Minibinder variants against an HTH-type transcriptional regulator

Target, an HTH-type transcriptional regulator: MELKPARKKFIQTWGALGSQWGINKTMAQIHALLMVSHEPISMEDIMEELHISRGNASMNLRALMDWGIVYKEYKAGERREFFTAEKDLDELAVKISRERSRREIKPALKVLKEVSVVEGDSAEEKHFSEQTKKLYDFVLKADNVLDRITEYKDNWLTQLMIKFIK

Starting minibinder, 84 residues: SDDEEKEKKFFEAKVEMLRIAMKYDASSPPSEIAKAGKKLLQDARDAGLSEDDVEELMVLFLFILYVFMLSLSQFLAVLKLLTQ

Backbone model:
């Protein structure tokens, strides 16, 4: 397969997948383009490749940098800003997981803890408190599963590739 | 050697994990994803991997699904089905 059609297909596919982990389609497409580019690319080239406005590109690049998965670079003698993506798959996965936990799981835990404290001793009130405490524990279990990997210093995705070569 | 064969089987399980993650999407029922995950874990047991290795595969599977594919609600549903 020639590179240009393959890159286009990857960018479209990654754009669709990105919406599933909570980023917009354009943000995911910019990230995909940066992931498969062997050189840092300029905002102007991002705009041209994806057919998006400067404002749209700038907003989404800022969001990607806030997630910690895209970096701004400067080249000597160049006035333009250049961008690159985190290429270490293990670090990328950790950063996405931490950001999703902060945005999704932590708020859910906070609400569950607050609502589980119910005044009164009726059967209904006790049932609600018990069920919400059980849900809290389950959501906390989910967060702990994710923390096991995000605290893991082993390059497990990279190790997978290394073991394949042998 | 036995160590090389075990590492090969563990690697093959991780490759299958990625195939599952690419086969399913946000419209897939959590029960179908969990069924695929249970088969992955059972195939690993049948290949002779320890329960510790199987648990590691389960954690990696859930991590990849959440990070790259599933909403929080889908992730929680798959987690519940896999840990029953």
């Amino acid at each position: 397969m020639e590179l240009k059609p393959a890159r286009k297909k990857f960018i479209q596919t990654w754009g669709a997948l990105g919406s599933q982990w909570g980023i917009n389609k354009t943000m995911a497409q910019i990230h995909a383009l940066l992931m498969v580019s062997h050189e840092p690319i300029s905002m102007e080239d991002i705009m041209e490749e994806l057919h998006i406005s400067r404002g749209n590109a700038s907003m989404n690049l800022r969001a990607l940098m806030d997630w910690g998965i895209v970096y701004k670079e400067y080249k000597a003698g160049e006035r333009r800003e250049f961008f690159t993506a985190e290429k270490d798959l293990d670090e990328l996965a950790v950063k996405i997981s931490r950001e999703r936990s902060r945005r999704e799981i932590k708020p859910a835990l906070k609400v569950l803890k607050e609502v589980s404290v119910v005044e009164g001793d009726s059967a209904e009130e006790k049932h609600f408190s018990e069920q919400t405490k059980k849900l809290y524990d389950f959501v906390l279990k989910a967060d702990n599963v994710l923390d096991r990997i995000t605290e893991y210093k082993d390059n497990w995705l990279t190790q997978l590739m290394i073991k394949f070569i042998k | 050697s036995d160590d090389e064969e075990k590492e090969k089987k563990f690697f093959e399980a991780k490759v299958e994990m990625l195939r599952i993650a690419m086969k399913y999407d946000a419209s897939s029922p959590p029960s179908e994803i969990a069924k695929a995950g249970k088969k992955l874990l059972q195939d690993a047991r049948d290949a002779g991997l320890s329960e510790d290795d199987v648990e590691e595969l389960m954690v990696l599977f859930l991590f990849i699904l959440y990070v790259f594919m599933l909403s929080l609600s889908q992730f929680l549903a798959v987690l519940k089905l896999l840990t029953q």

The site was mostly helical and largely nonpolar. Binder helix 3 lay against target Ala93, Ile96, Ser97, Ile149 and Trp156, with polar links to Arg100, Glu104 and Arg148. Helix 4 covered target Phe138, Ala142 and Leu146, and helix 1 reached target Leu160. All structures and effects on binding described here were computed, not measured.

1. Binder Val67, which rested on target Ala93, Ile96 and Ser97 from helix 3, was changed to Gln. Predicted affinity fell, and the starting design remained the running best. The mutant could not be placed reliably on the target. A long polar side chain may fit poorly so close to the target helix.

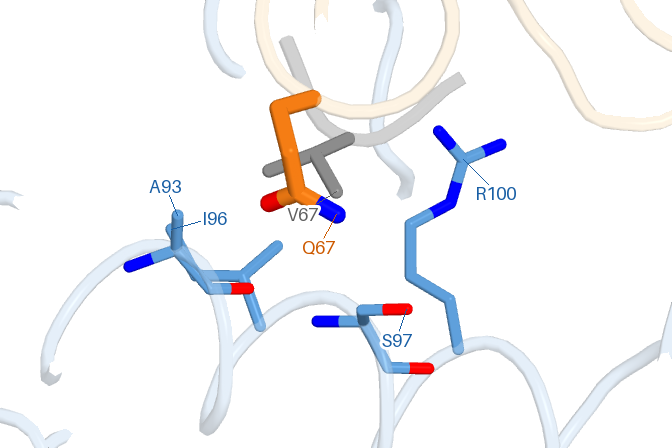
Val67 to Gln, laid onto the earlier pose, with the old side chain gray, the new one orange and target Ala93, Ile96, Ser97 and Arg100 blue. These views use one predicted model apiece and draw its polar contacts as dashes; the text goes by what most predictions agree on, which may be fewer bonds.

2. The replacement Leu79 to Phe altered a helix 4 residue that touched target Phe138 and Ala142. Predicted affinity rose, and this mutant became the running best. The ring kept both contacts and added target Lys141 and Val145, probably covering that helix face more fully. Binder Val59 took over from Leu62 against target Val145, and binder Ala26 left target Gln20.

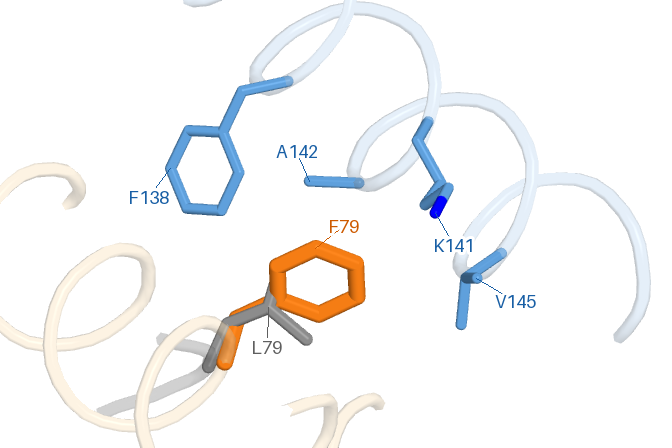
Leu79 to Phe, with target Phe138, Lys141, Ala142 and Val145.

3. Binder Val67, still against target Ala93, Ile96 and Ser97, was changed to Tyr. Predicted affinity fell sharply, so Val stayed. Tyr kept a backbone hydrogen bond to target Trp21 but lost Ser97, while binder Val59 and Leu60 came off target Ile149. The large ring may have pushed helix 3 out of position.

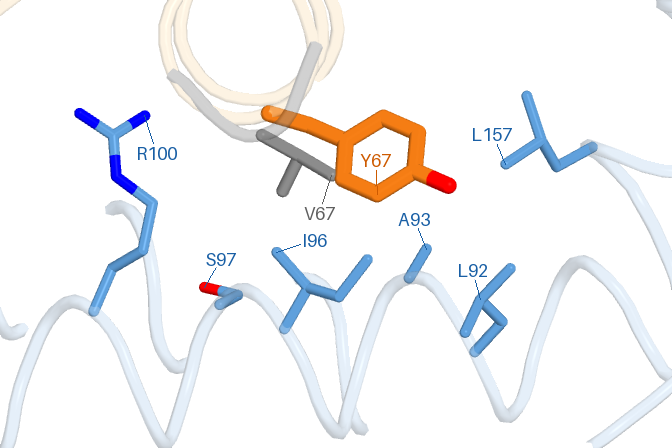
Val67 to Tyr, with target residues including Ala93, Ile96 and Ser97.

4. Binder Phe79, spanning target Phe138, Lys141, Ala142 and Val145, was changed to Ile. The fall in predicted affinity was large, and Phe was retained. No dependable pose emerged. Ile branches next to the backbone and may lack the shape needed to reach across this patch as Phe, or even Leu, did.

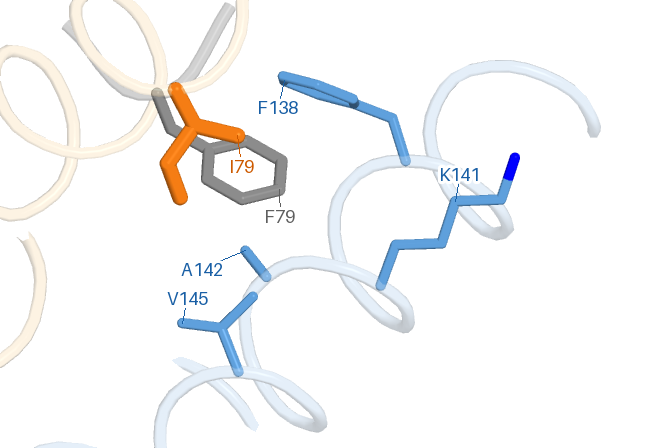
Phe79 to Ile, with target Phe138, Lys141, Ala142 and Val145.

5. On helix 1, Phe11 to Tyr added a hydroxyl to a ring lying against target Leu160 and Lys163. Predicted affinity held about level, and the running best kept Phe. Tyr made the same contacts, suggesting that the hydroxyl was tolerated but contributed little.

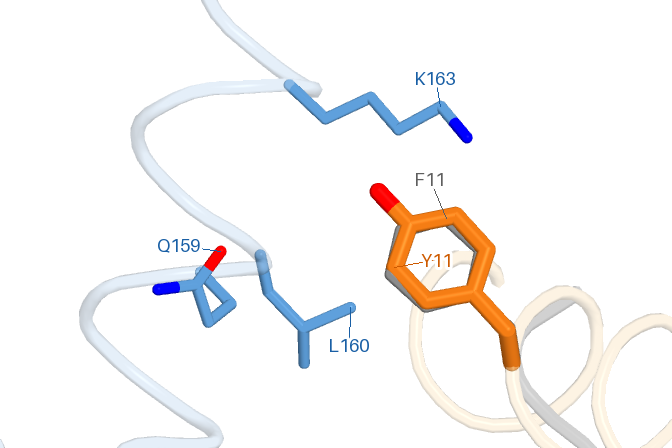
Phe11 to Tyr, with target Gln159, Leu160 and Lys163.

6. Binder Leu60, a helix 3 contact for target Ile149 and Trp156, was changed to Trp. This lowered predicted affinity and was not kept. Trp also reached target Tyr152, but binder Glu56 lost its hydrogen bond to that residue, and binder Leu18 and Phe68 left target Leu160 and Ala93, respectively. The added bulk apparently cost more than it supplied.

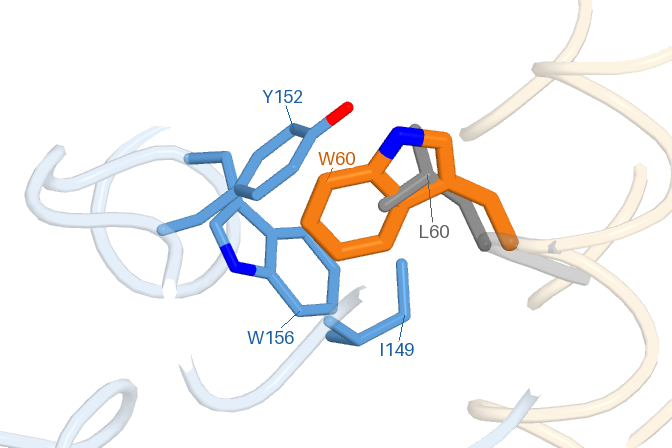
Leu60 to Trp, with target Ile149, Tyr152 and Trp156.

7. The replacement Phe75 to Gln changed a helix 4 residue that sat on target Leu146. Predicted affinity fell steeply, leaving the running best unchanged. The mutant's placement was uncertain, but a flexible amide is probably a poor substitute for a ring covering a nonpolar side chain.

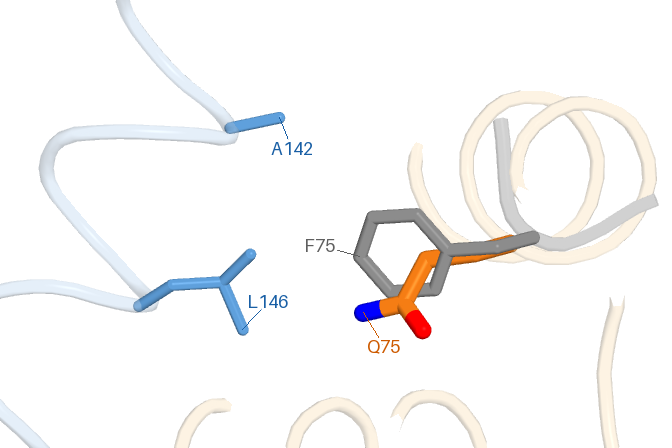
Phe75 to Gln, with target Ala142 and Leu146.

8. Binder Glu55, which formed a salt bridge from helix 3 to target Arg148, was changed to Ile. Predicted affinity fell, so Glu remained. Ile found no consistent partner on the target, and loss of the charge pair was the likely cause.

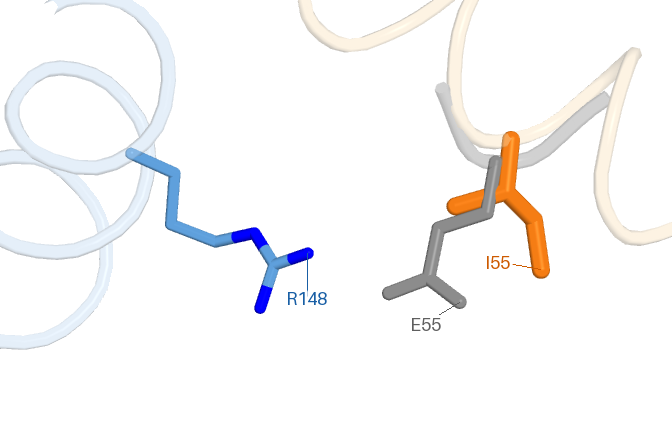
Glu55 to Ile, with target Arg148.

9. Midway along helix 3, Phe63 to Leu altered a residue touching target Ala93, Ser97, Leu146, Ile149 and Trp156. The mutant had lower predicted affinity and was set aside. Leu gained target Tyr152 but lost Ala93, Ser97 and Trp156, and binder Glu56, Val59 and Leu60 also lost contacts. It seemed too small to bridge the target helices as the ring had.

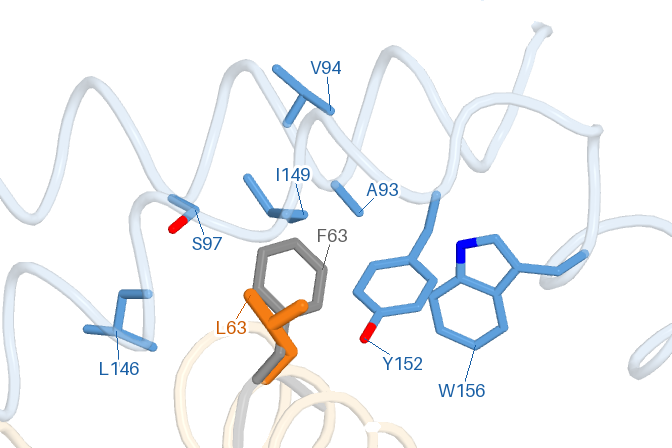
Phe63 to Leu, with target residues including Ala93, Ser97, Ile149, Tyr152 and Trp156.

10. Binder Leu76, which met target Phe138 from helix 4, was changed to Ile. A large fall in predicted affinity followed, and Leu stayed. There was no trustworthy pose to inspect. Since the two residues are isomers, side-chain shape or Ile's weaker preference for helices may have been responsible.

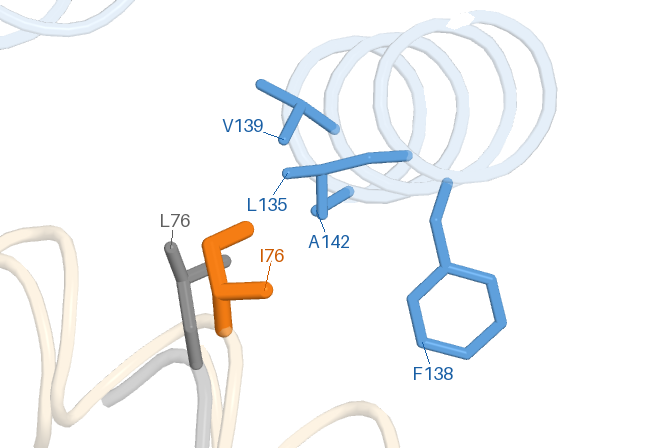
Leu76 to Ile, with target Leu135, Phe138, Val139 and Ala142.

11. The replacement Val67 to Thr exchanged a methyl for a hydroxyl beside target Ala93, Ile96 and Ser97. Predicted affinity rose, and Thr joined Phe79 in the running best. Thr kept that packing, though not the backbone hydrogen bond to target Trp21. Its Val-like size probably fitted where Gln and Tyr did not, but the contacts did not explain the gain.

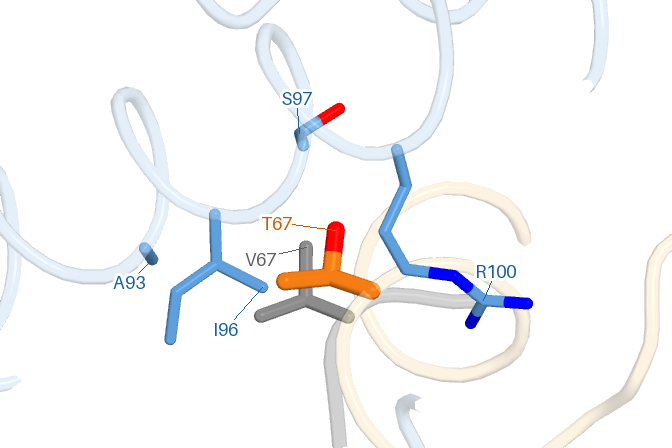
Val67 to Thr, with target Ala93, Ile96, Ser97 and Arg100.

12. Binder Ser71, which only grazed target Arg100 from the loop between helices 3 and 4, was changed to Pro. This raised predicted affinity and was carried forward. Pro merely brushed target Gln20 and Arg100. Binder Val59 traded target Val145 and Ile149 for Tyr152, and binder Phe63 left target Leu146. The contacts offered no clear reason, though Pro may have stiffened the loop.

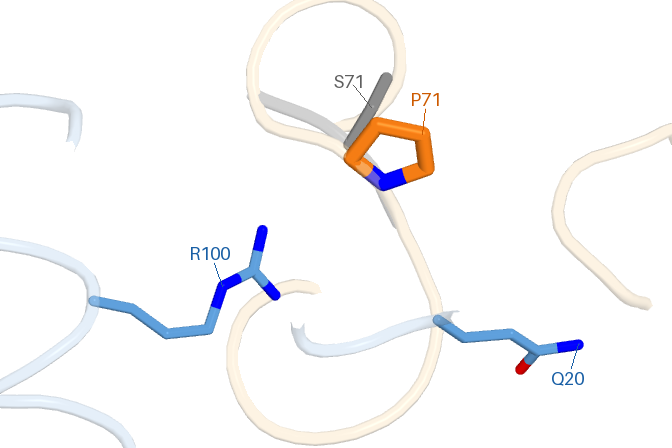
Ser71 to Pro, with target Gln20 and Arg100.

13. Binder Phe75, resting on target Leu146, was changed to Tyr. Predicted affinity was essentially unchanged, so Phe stayed. Tyr retained Leu146, touched target Ala142 and hydrogen-bonded to its backbone. Taken with the Gln mutant, this suggested that the ring mattered more than an added polar bond.

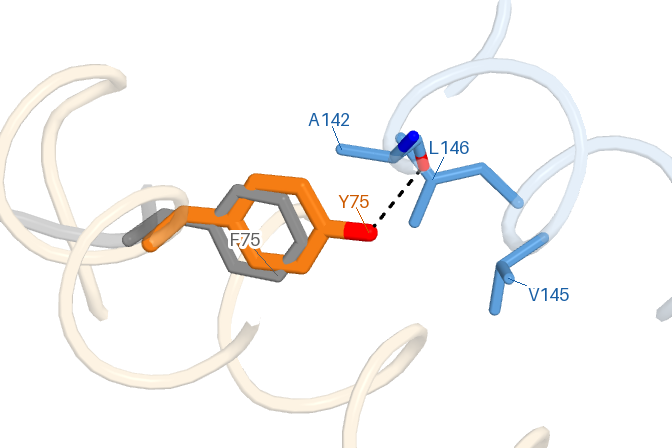
Phe75 to Tyr, with target Ala142, Val145 and Leu146.

14. Near the end of helix 3, Phe68 to Met changed a residue in contact with target Ala93. Predicted affinity fell far below that of the running best, which kept Phe. Met lay against target Trp21 instead, binder Tyr66 moved a hydrogen bond from the backbone of target Arg100 to that of Ser101, and binder Val59 left target Arg148 and Tyr152. The rigid ring may have helped seat the whole helix.

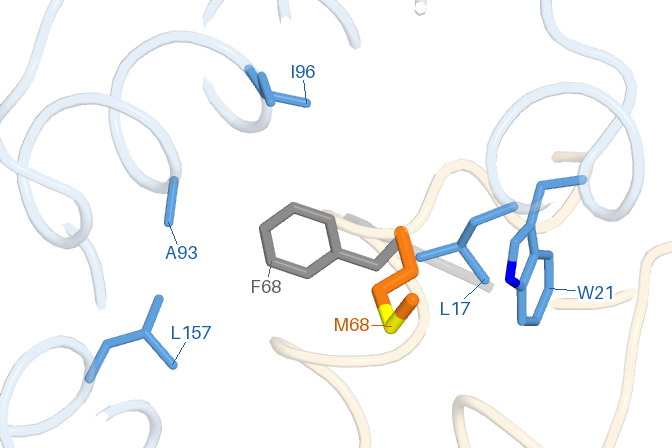
Phe68 to Met, with target Leu17, Trp21, Ala93, Ile96 and Leu157.

15. Binder Leu60, lying against target Ile149 and Trp156, was changed to Lys. Predicted affinity rose, making this the running best. Lys kept both contacts, added target Tyr152 and formed a salt bridge with target Asp154. Its carbon chain probably stood in for Leu, while its charge may also have eased repulsion between Asp154 and binder Glu56, now close by.

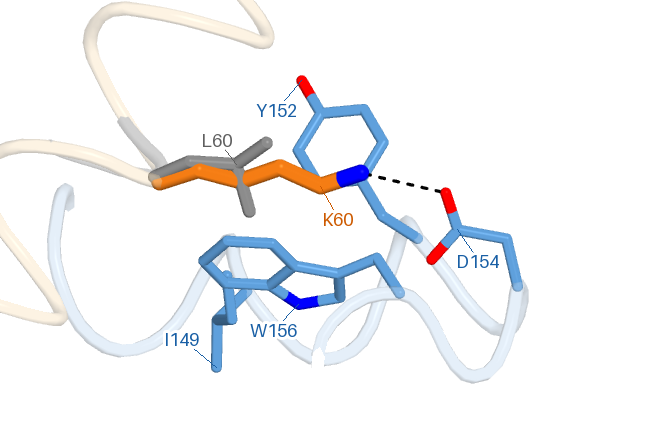
Leu60 to Lys, with target Ile149, Tyr152, Asp154 and Trp156.

16. Binder Lys60, which touched target Ile149, Tyr152 and Trp156 and paired with Asp154, was changed to Trp. Predicted affinity fell, and Lys was retained. Trp had the same packing partners but no salt bridge, which pointed to the charge as the advantage of Lys.

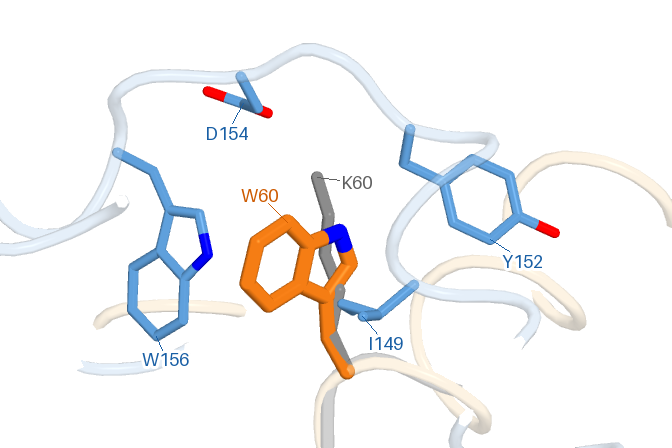
Lys60 to Trp, with target Ile149, Tyr152, Asp154 and Trp156.

The best design overall combined Leu60 to Lys, Val67 to Thr, Ser71 to Pro and Leu79 to Phe. Its predicted affinity was far above that of the start, and its interface was modelled with confidence.

Final sequence: SDDEEKEKKFFEAKVEMLRIAMKYDASSPPSEIAKAGKKLLQDARDAGLSEDDVEELMVKFLFILYTFMLPLSQFLAVFKLLTQ

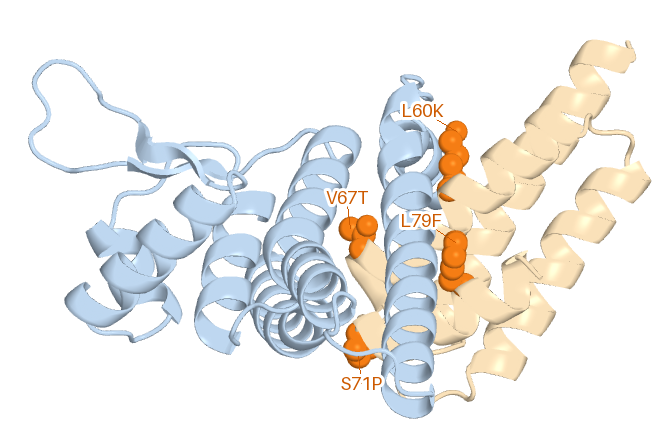
The final complex, with the target pale blue, the binder pale orange and side chains that differ from the start as orange spheres.

The predictions favored an interface carried by binder helices 3 and 4, with aromatic rings on the target's nonpolar surface: Phe63 between target Ala93 and Ile149, Phe68 at target Ala93, Phe or Tyr at 75 on target Leu146, and Phe79 across target Phe138 to Val145. They also favored Leu76, a compact Thr67 and Pro71 in the binder's loop. Opposite charges suited the target's Arg148 and Asp154, met by binder Glu55 and Lys60. Binder Tyr66 hydrogen-bonded to target Arg100 and Glu104 but was never varied. The predictions disfavored long or bulky side chains at binder position 67, Trp at 60, Ile at 55, 76 or 79, and loss of the ring at 63, 68 or 75.